The binder covered a patch of the chemotaxis protein CheA from Rothia where a short helix presents a tryptophan, a threonine and a methionine. Nearby helices add a proline and a pair of tyrosines, and the surrounding loops carry polar and charged groups.

Target sequence, possibly one domain of the protein: MTAENKGFSRRKLLKAGAVGVPTAGLLAFGSTLVTAAPANAISTDGWWGSETSAGFQRFMNAVMGANLVVDGVISSQDAAMQTWCPGIVGGWEWVPYYQATGSPTITYMHKWLGNKATNGKFSPTDIASLQKHYGVSVDGSLDGPSQTIKALQNEINQWV

Starting minibinder, 76 residues: QELKLSEEERRAIREETKRYLASLPLSEAGYKKAKAAAGRVIIAQDDPDIGMELVHIFAEFLEEFKRRYEELARQQ

The two are predicted to dock like this:
Amino acid sequence: MTAENKGFSRRKLLKAGAVGVPTAGLLAFGSTLVTAAPANAISTDGWWGSETSAGFQRFMNAVMGANLVVDGVISSQDAAMQTWCPGIVGGWEWVPYYQATGSPTITYMHKWLGNKATNGKFSPTDIASLQKHYGVSVDGSLDGPSQTIKALQNEINQWV
Amino acid sequence: QELKLSEEERRAIREETKRYLASLPLSEAGYKKAKAAAGRVIIAQDDPDIGMELVHIFAEFLEEFKRRYEELARQQ
């Protein structure tokens, strides 16, 4: 049994218990809830930085058995993709296209999303697959802030 | 490294992209419209290698378009 499931269940129970309680009860729960937050939780603000890259690496390790180094860096990506991901503000290595060799992190993203690509290079096809996965508008772009990135960050927090 | 679009196809795409961008207002609104149109073309490709070639072609034009409207805005 994983401790993450028990922690998640406690959080759900605290939410349910707080619904019918006045402001004074909320303050008491607020103090307890702060101490219950997972140590590895990441921001869910829809901006992708190194914290999100590390969280995503942990997520791929947890759900895909990827055995990635959690260094918060998605390596060797084609710099031209930055046009399509203004919501990405850090945690990626952008290089000229002729130097881009891909990242094992993105190789596992391809597998996780069921994409044909195997080269570990992020593309608007991966963005579209993420958008389909989270049921948001599919336009091939991660704008800033991104509802797609925010949804991914929330999912990461369910596993790490 | 291995290109799947021919030189003739790449040239035709560049010429069409130039014409399309010239039809748009030189502004953030025009940029967003152009980016959305390019995105739809890219994600419609079955072959991810062709999709990435298009990313390259369109990004060159979109970034120049953005540079131009941002420069215009600074001058006003």
């Amino acid at each position: 049994m994983t401790a993450e499931n028990k922690g998640f269940s406690r959080r759900k129970l605290l939410k349910a218990g707080a619904v019918g309680v006045p402001t004074a009860g909320l303050l008491a729960f607020g103090s307890t809830l702060v101490t219950a937050a997972p140590a590895n939780a990441i921001s869910t603000d829809g901006w992708w930085g190194s914290e999100t890259s590390a969280g995503f690496q942990r997520f791929m390790n947890a759900v895909m058995g990827a055995n990635l180094v959690v260094d918060g860096v998605i390596s060797s990506q084609d710099a031209a993709m930055q046009t399509w991901c203004p919501g990405i503000v850090g945690g990626w290595e952008w290089v000229p296209y002729y130097q881009a060799t891909g990242s094992p992190t993105i190789t596992y993203m391809h597998k996780w999303l069921g994409n044909k690509a195997t080269n570990g290079k992020f593309s608007p096809t991966d963005i579209a697959s993420l958008q389909k996965h989270y049921g948001v508008s599919v336009d091939g772009s991660l704008d800033g802030p991104s509802q797609t990135i925010k949804a991914l960050q929330n999912e990461i927090n369910q596993w790490v | 490294q291995e290109l799947k679009l021919s030189e003739e196809e790449r040239r035709a795409i560049r010429e069409e992209t130039k014409r399309y961008l010239a039809s748009l207002p030189l502004s953030e609104a025009g940029y967003k419209k152009a980016k959305a149109a390019a995105g739809r073309v890219i994600i419609a490709q079955d072959d991810p290698d062709i999709g990435m070639e298009l990313v390259h072609i369109f990004a060159e034009f979109l970034e120049e378009f953005k540079r131009r409207y941002e420069e215009l805005a600074r001058q006003q």

The binder's second and third helices met this patch, with K35, A38, I42, V55, F58 and L62 gathered around target W84. Each variant was made from the template, the best design up to that point, and compared with it. All structures and outcomes here were computed from models of the interface, and none was measured.

## Variant 1

Changing K to W at position 35, M to F at position 52 and A to R at position 59 flagged a predicted affinity loss. In helix 2, W35 reached target P86 and S141 but gave up lysine's salt bridge to target D143. In helix 3, F52 left target D78, R59 added contact with target A80 and W84, and E63 lost its hydrogen bond to target T83. The new contacts apparently did not repay those lost, and the template stayed.

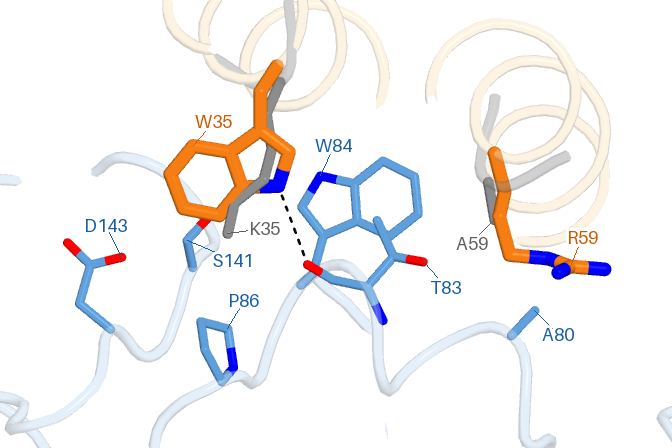
K to W at position 35 and A to R at position 59, old side chains gray and new orange, with target T83, W84 and D143 in blue. These views use one predicted model apiece and draw its polar contacts as dashes; the discussion ignores those that don't recur across predictions.

## Variant 2

With K to R at position 35, the binder was predicted to grip the target more tightly. Arginine kept the salt bridge to target D143 and the contact with W84, and reached P86, though the hydrogen bond to the target's T83 backbone disappeared. Its broad, flat charged group may suit a site that is both aromatic and acidic. This became the template.

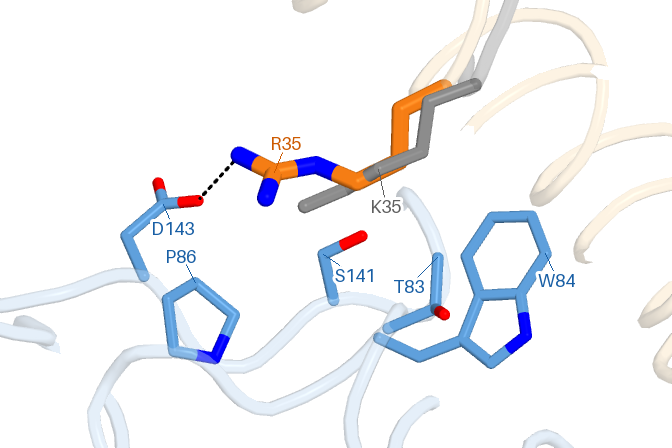
K to R at position 35, with target T83, W84, P86 and D143.

## Variant 3

If D was changed to E at position 49, binding was expected to stay flat. Neither acid at this helix 3 position held a lasting target contact, so the extra length probably had little to act on. The template kept D49.

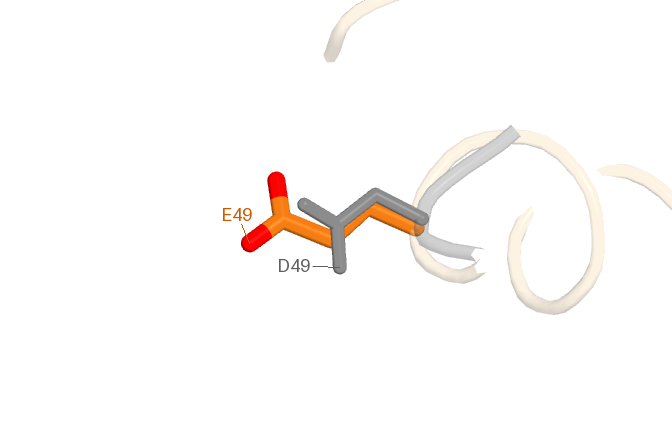
D to E at position 49, with no target residue near enough to draw.

## Variant 4

Changing A to I at position 38 raised a flag for lower predicted affinity. Alanine in helix 2 had rested against target W84, whereas isoleucine only grazed it, even as binder I43 gained contact with target D139. A branched side chain may fit poorly so near the ring. Alanine stayed.

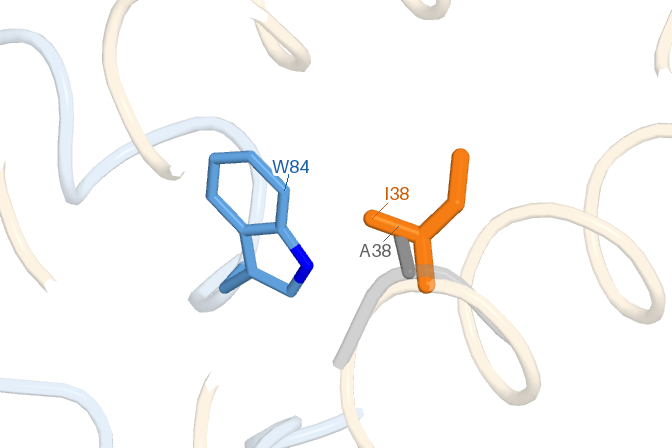
A to I at position 38, beside target W84.

## Variant 5

The form with E to Y at position 63 held the target less tightly in the model. Glutamate in helix 3 had hydrogen-bonded to target T83. Tyrosine found no stable partner, although binder R35 now touched T83. The lost bond, the bulky ring or both may have mattered, and the change was dropped.

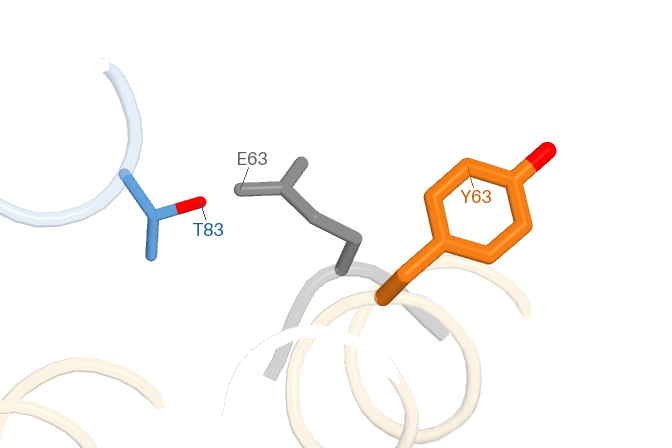
E to Y at position 63, beside target T83.

## Variant 6

With R to Y at position 35, A to S at position 38 and R to D at position 40, predicted binding fell sharply. Y35 bonded to the backbone of target T83 but lacked the salt bridge to D143. S38 scarcely met target W84, and D40 lost arginine's faint contact with target V138 and D139. Removing positive charge near target acids probably hurt, though no change was isolated. None was kept.

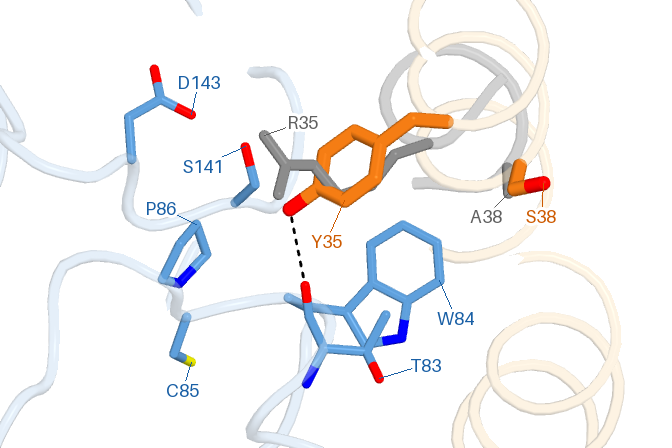
R to Y at position 35 and A to S at position 38, with target T83, W84 and D143.

## Variant 7

Changing R to Q at position 35 signalled a loss of computed affinity. Glutamine formed hydrogen bonds involving the backbone at target T83 and W84, but lost the salt bridge to D143 and the packing against W84 and P86. Neutral hydrogen bonding seemed a poor substitute for arginine's charge and shape, and R35 remained.

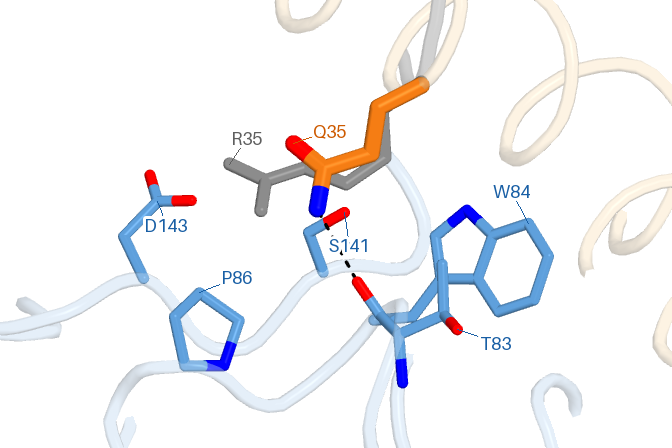
R to Q at position 35, with target T83, W84 and D143.

## Variant 8

The binder carrying A to M at position 36 was predicted to hold on about as tightly. Both side chains only brushed target D139 from helix 2, suggesting that methionine found no pocket to fill. The template was unchanged.

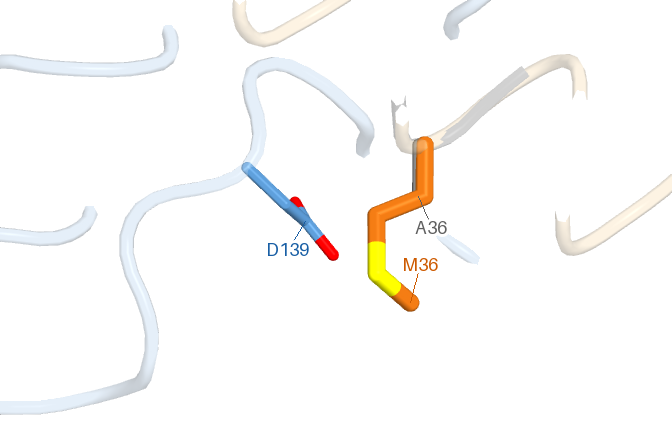
A to M at position 36, near target D139.

## Variant 9

When R to A at position 35, I to R at position 43 and V to F at position 55 were applied, expected binding dropped steeply. The binder could not be placed reliably, so its new contacts were unknown. Alanine could not supply the salt bridge to target D143, and the larger residues may have crowded target P124, which binder I43 and V55 had both touched. All were discarded.

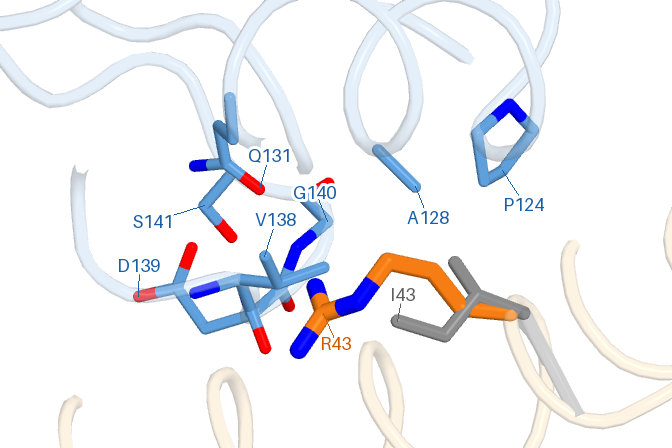
I to R at position 43, laid onto the template's pose, with target P124, A128 and V138.

## Variant 10

Changing G to N at position 30 flagged a predicted affinity gain. Neither residue engaged the target steadily. Elsewhere, binder L3 met target Y97 and binder R35 bonded to the backbone of target T83, while contacts with target A128, M81 and D78 were lost. Replacing a flexible glycine may have steadied helix 2, but direct contacts did not explain the gain. This became the template.

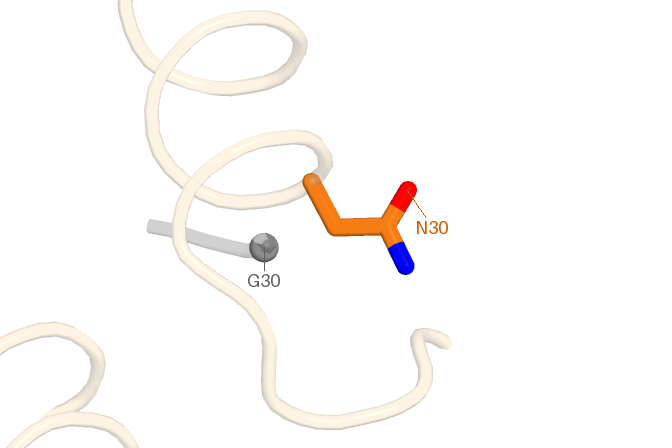
G to N at position 30, with no target residue close enough to show.

## Variant 11

The form with I to Y at position 43 had much the same modelled grip. Tyrosine in helix 2 kept isoleucine's contacts with target P124 and T125 and added A128. The site seemed to accept a ring without rewarding it, and the template kept I43.

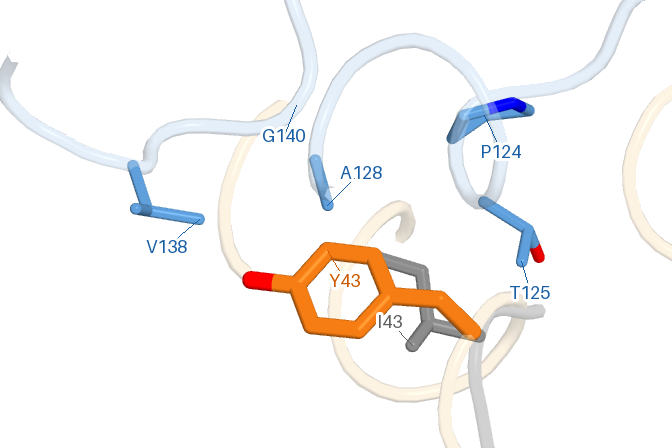
I to Y at position 43, with target P124, T125 and A128.

## Variant 12

With R to H at position 35, E to Y at position 53 and H to K at position 56, predicted binding went far down. H35 still met target T83 and W84 but lost the bonds to S141 and D143. Y53 had no lasting partner, while K56 lay against target Y97 as histidine had. The shorter, mostly neutral side chain at 35 was the likeliest cause, though it was not tested alone. The template stood.

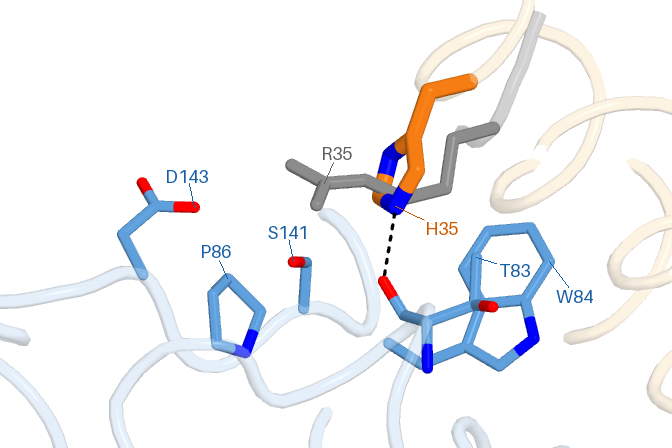
R to H at position 35, with target W84, S141 and D143.

## Variant 13

Changing A to T at position 59 registered as roughly neutral for predicted affinity. Alanine in helix 3 had touched target A80 and W84, whereas threonine touched T83 and hydrogen-bonded to W84. Binder R35 meanwhile lost its backbone hydrogen bond with target W84, so gains and losses may have cancelled. A59 stayed.

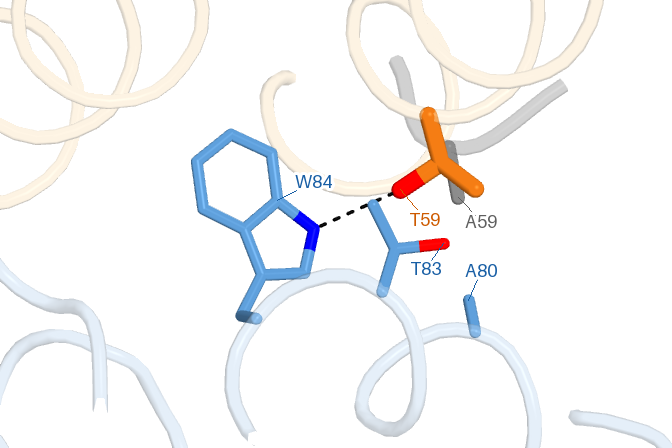
A to T at position 59, with target A80, T83 and W84.

## Variant 14

With L to F at position 3, Q to I at position 45 and E to K at position 63, the binder was predicted to grip about as firmly. In the binder's loops, F3 spread from target Y97 onto Y98, and position 45 remained unengaged. K63 lost the hydrogen bond to target T83, which was either dispensable or offset. Nothing was carried forward.

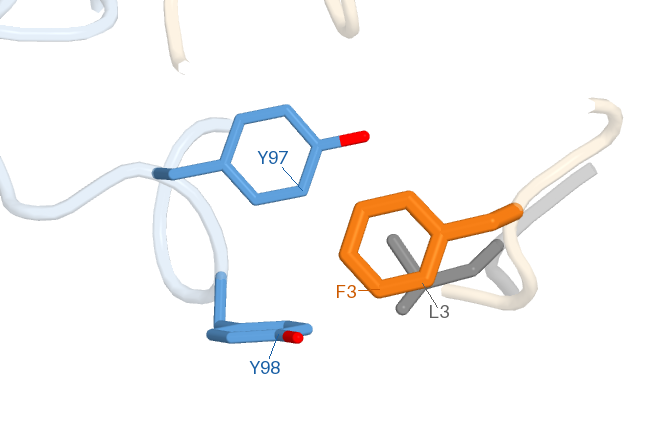
L to F at position 3, with target Y97 and Y98.

## Variant 15

When I to T at position 43, M to Q at position 52 and H to M at position 56 were applied, predicted binding went up. T43 hydrogen-bonded to the side chain and backbone of target T125, and Q52 to the backbone of target K121 and F122. M56 stayed against target Y97, and binder Q1 gained contact with target Y97 and K121. Polar side chains plausibly suited this exposed backbone, but no single change could be credited. This became the template.

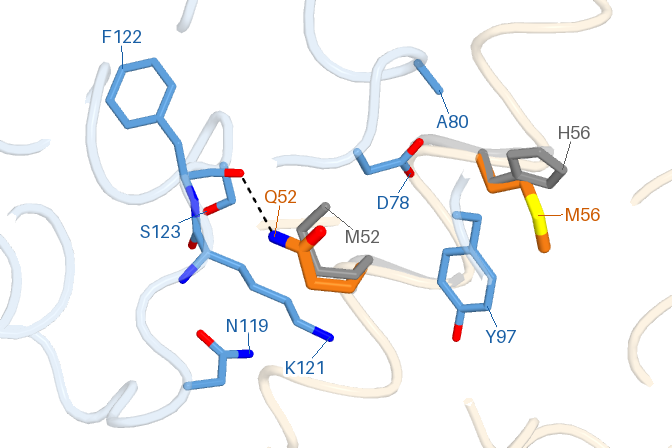
M to Q at position 52 and H to M at position 56, with target Y97, K121 and F122.

## Variant 16

Changing Q to M at position 1, F to M at position 58 and E to A at position 63 flagged little shift in computed affinity. M1 stayed on target Y97 without the hydrogen bond to K121, M58 only skimmed target W84, and A63 lost the bond to target T83. The contacts did not explain this tolerance, unless binder E53's new contact with target Y97 compensated. The template was retained.

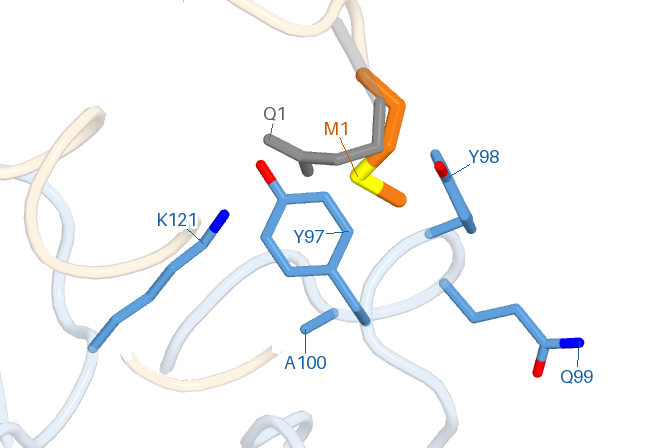
Q to M at position 1, with target Y97, Y98 and K121.

## Variant 17

The form with Q to F at position 1, Q to G at position 52 and E to N at position 63 was expected to bind about as tightly. F1 moved to target Y98, and N63 preserved the bond to target T83. G52 gave up the backbone bonds to target K121 and F122, a caution against crediting Q52 alone for the earlier gain. The changes were not kept.

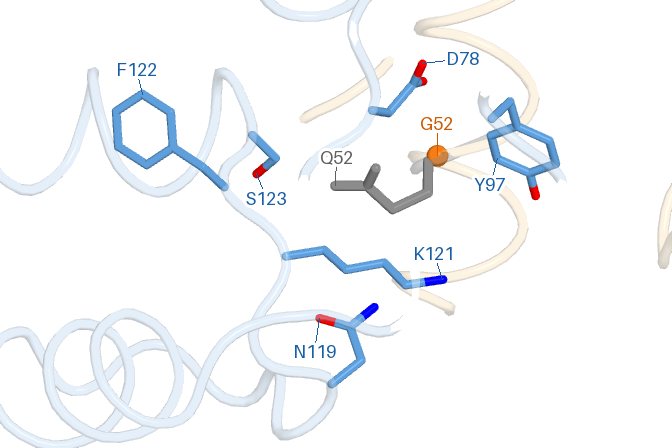
Q to G at position 52, with target D78, Y97, K121 and F122.

## Variant 18

With R to M at position 35, E to P at position 53 and E to Q at position 63, computed binding fell greatly. No dependable bound arrangement emerged. Methionine lacked the charge to pair with target D143, and proline may have disrupted helix 3, but both explanations were inferences. The template stayed.

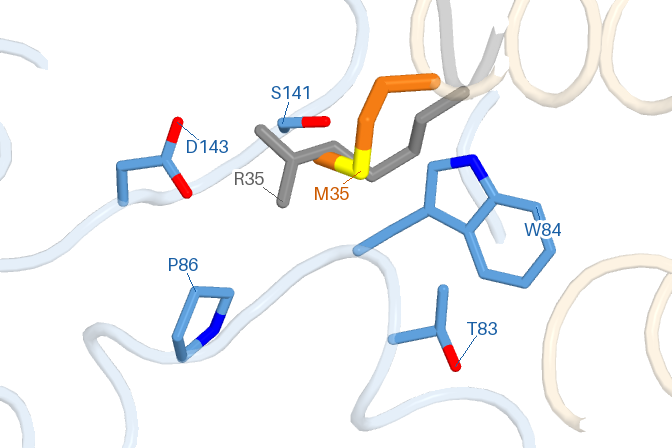
R to M at position 35, laid onto the template's pose, with target W84, S141 and D143.

## What the predictions favored

The best design was variant 15, predicted to bind far better than the start and with a confidently modelled interface. It carried G to N at position 30, K to R at position 35, I to T at position 43, M to Q at position 52 and H to M at position 56.

Final sequence: QELKLSEEERRAIREETKRYLASLPLSEANYKKARAAAGRVITAQDDPDIGQELVMIFAEFLEEFKRRYEELARQQ

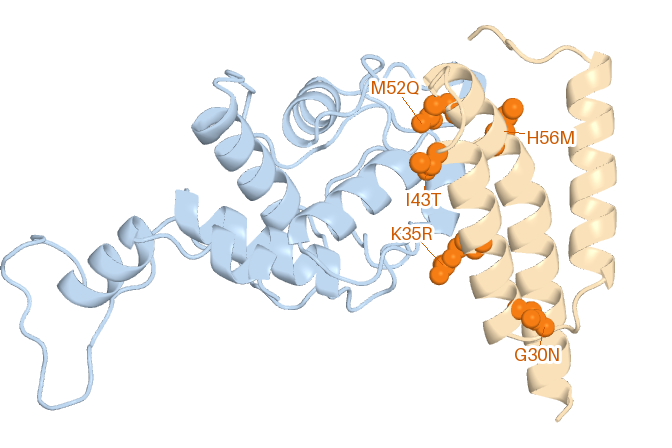
The final complex, target pale blue and binder pale orange, with side chains that differ from the start as orange spheres.

The predictions most clearly favored arginine at binder position 35, where it lay against target W84, hydrogen-bonded to T83 and S141, and paired with D143. Every variant lacking a positive charge there fared worse, although only glutamine was tested alone. Nonpolar binder residues I42, V55, F58, A59 and L62 completed the enclosure of target W84.

Around that core, the models favored T43 and Q52 toward the target's exposed backbone together with M56 on target Y97, as a set, and asparagine over glycine at binder position 30. The changes tried at binder positions 1, 3, 36, 45 and 49 made little difference. Position 63 tolerated lysine, alanine and asparagine in combinations, so its hydrogen bond appeared optional.

The predictions argued against an uncharged residue at 35, isoleucine in place of the small alanine at 38, and tyrosine at 63. Arginine at 43, proline at 53 and phenylalanine at 55 also deserved caution, though each was seen only alongside the loss of R35.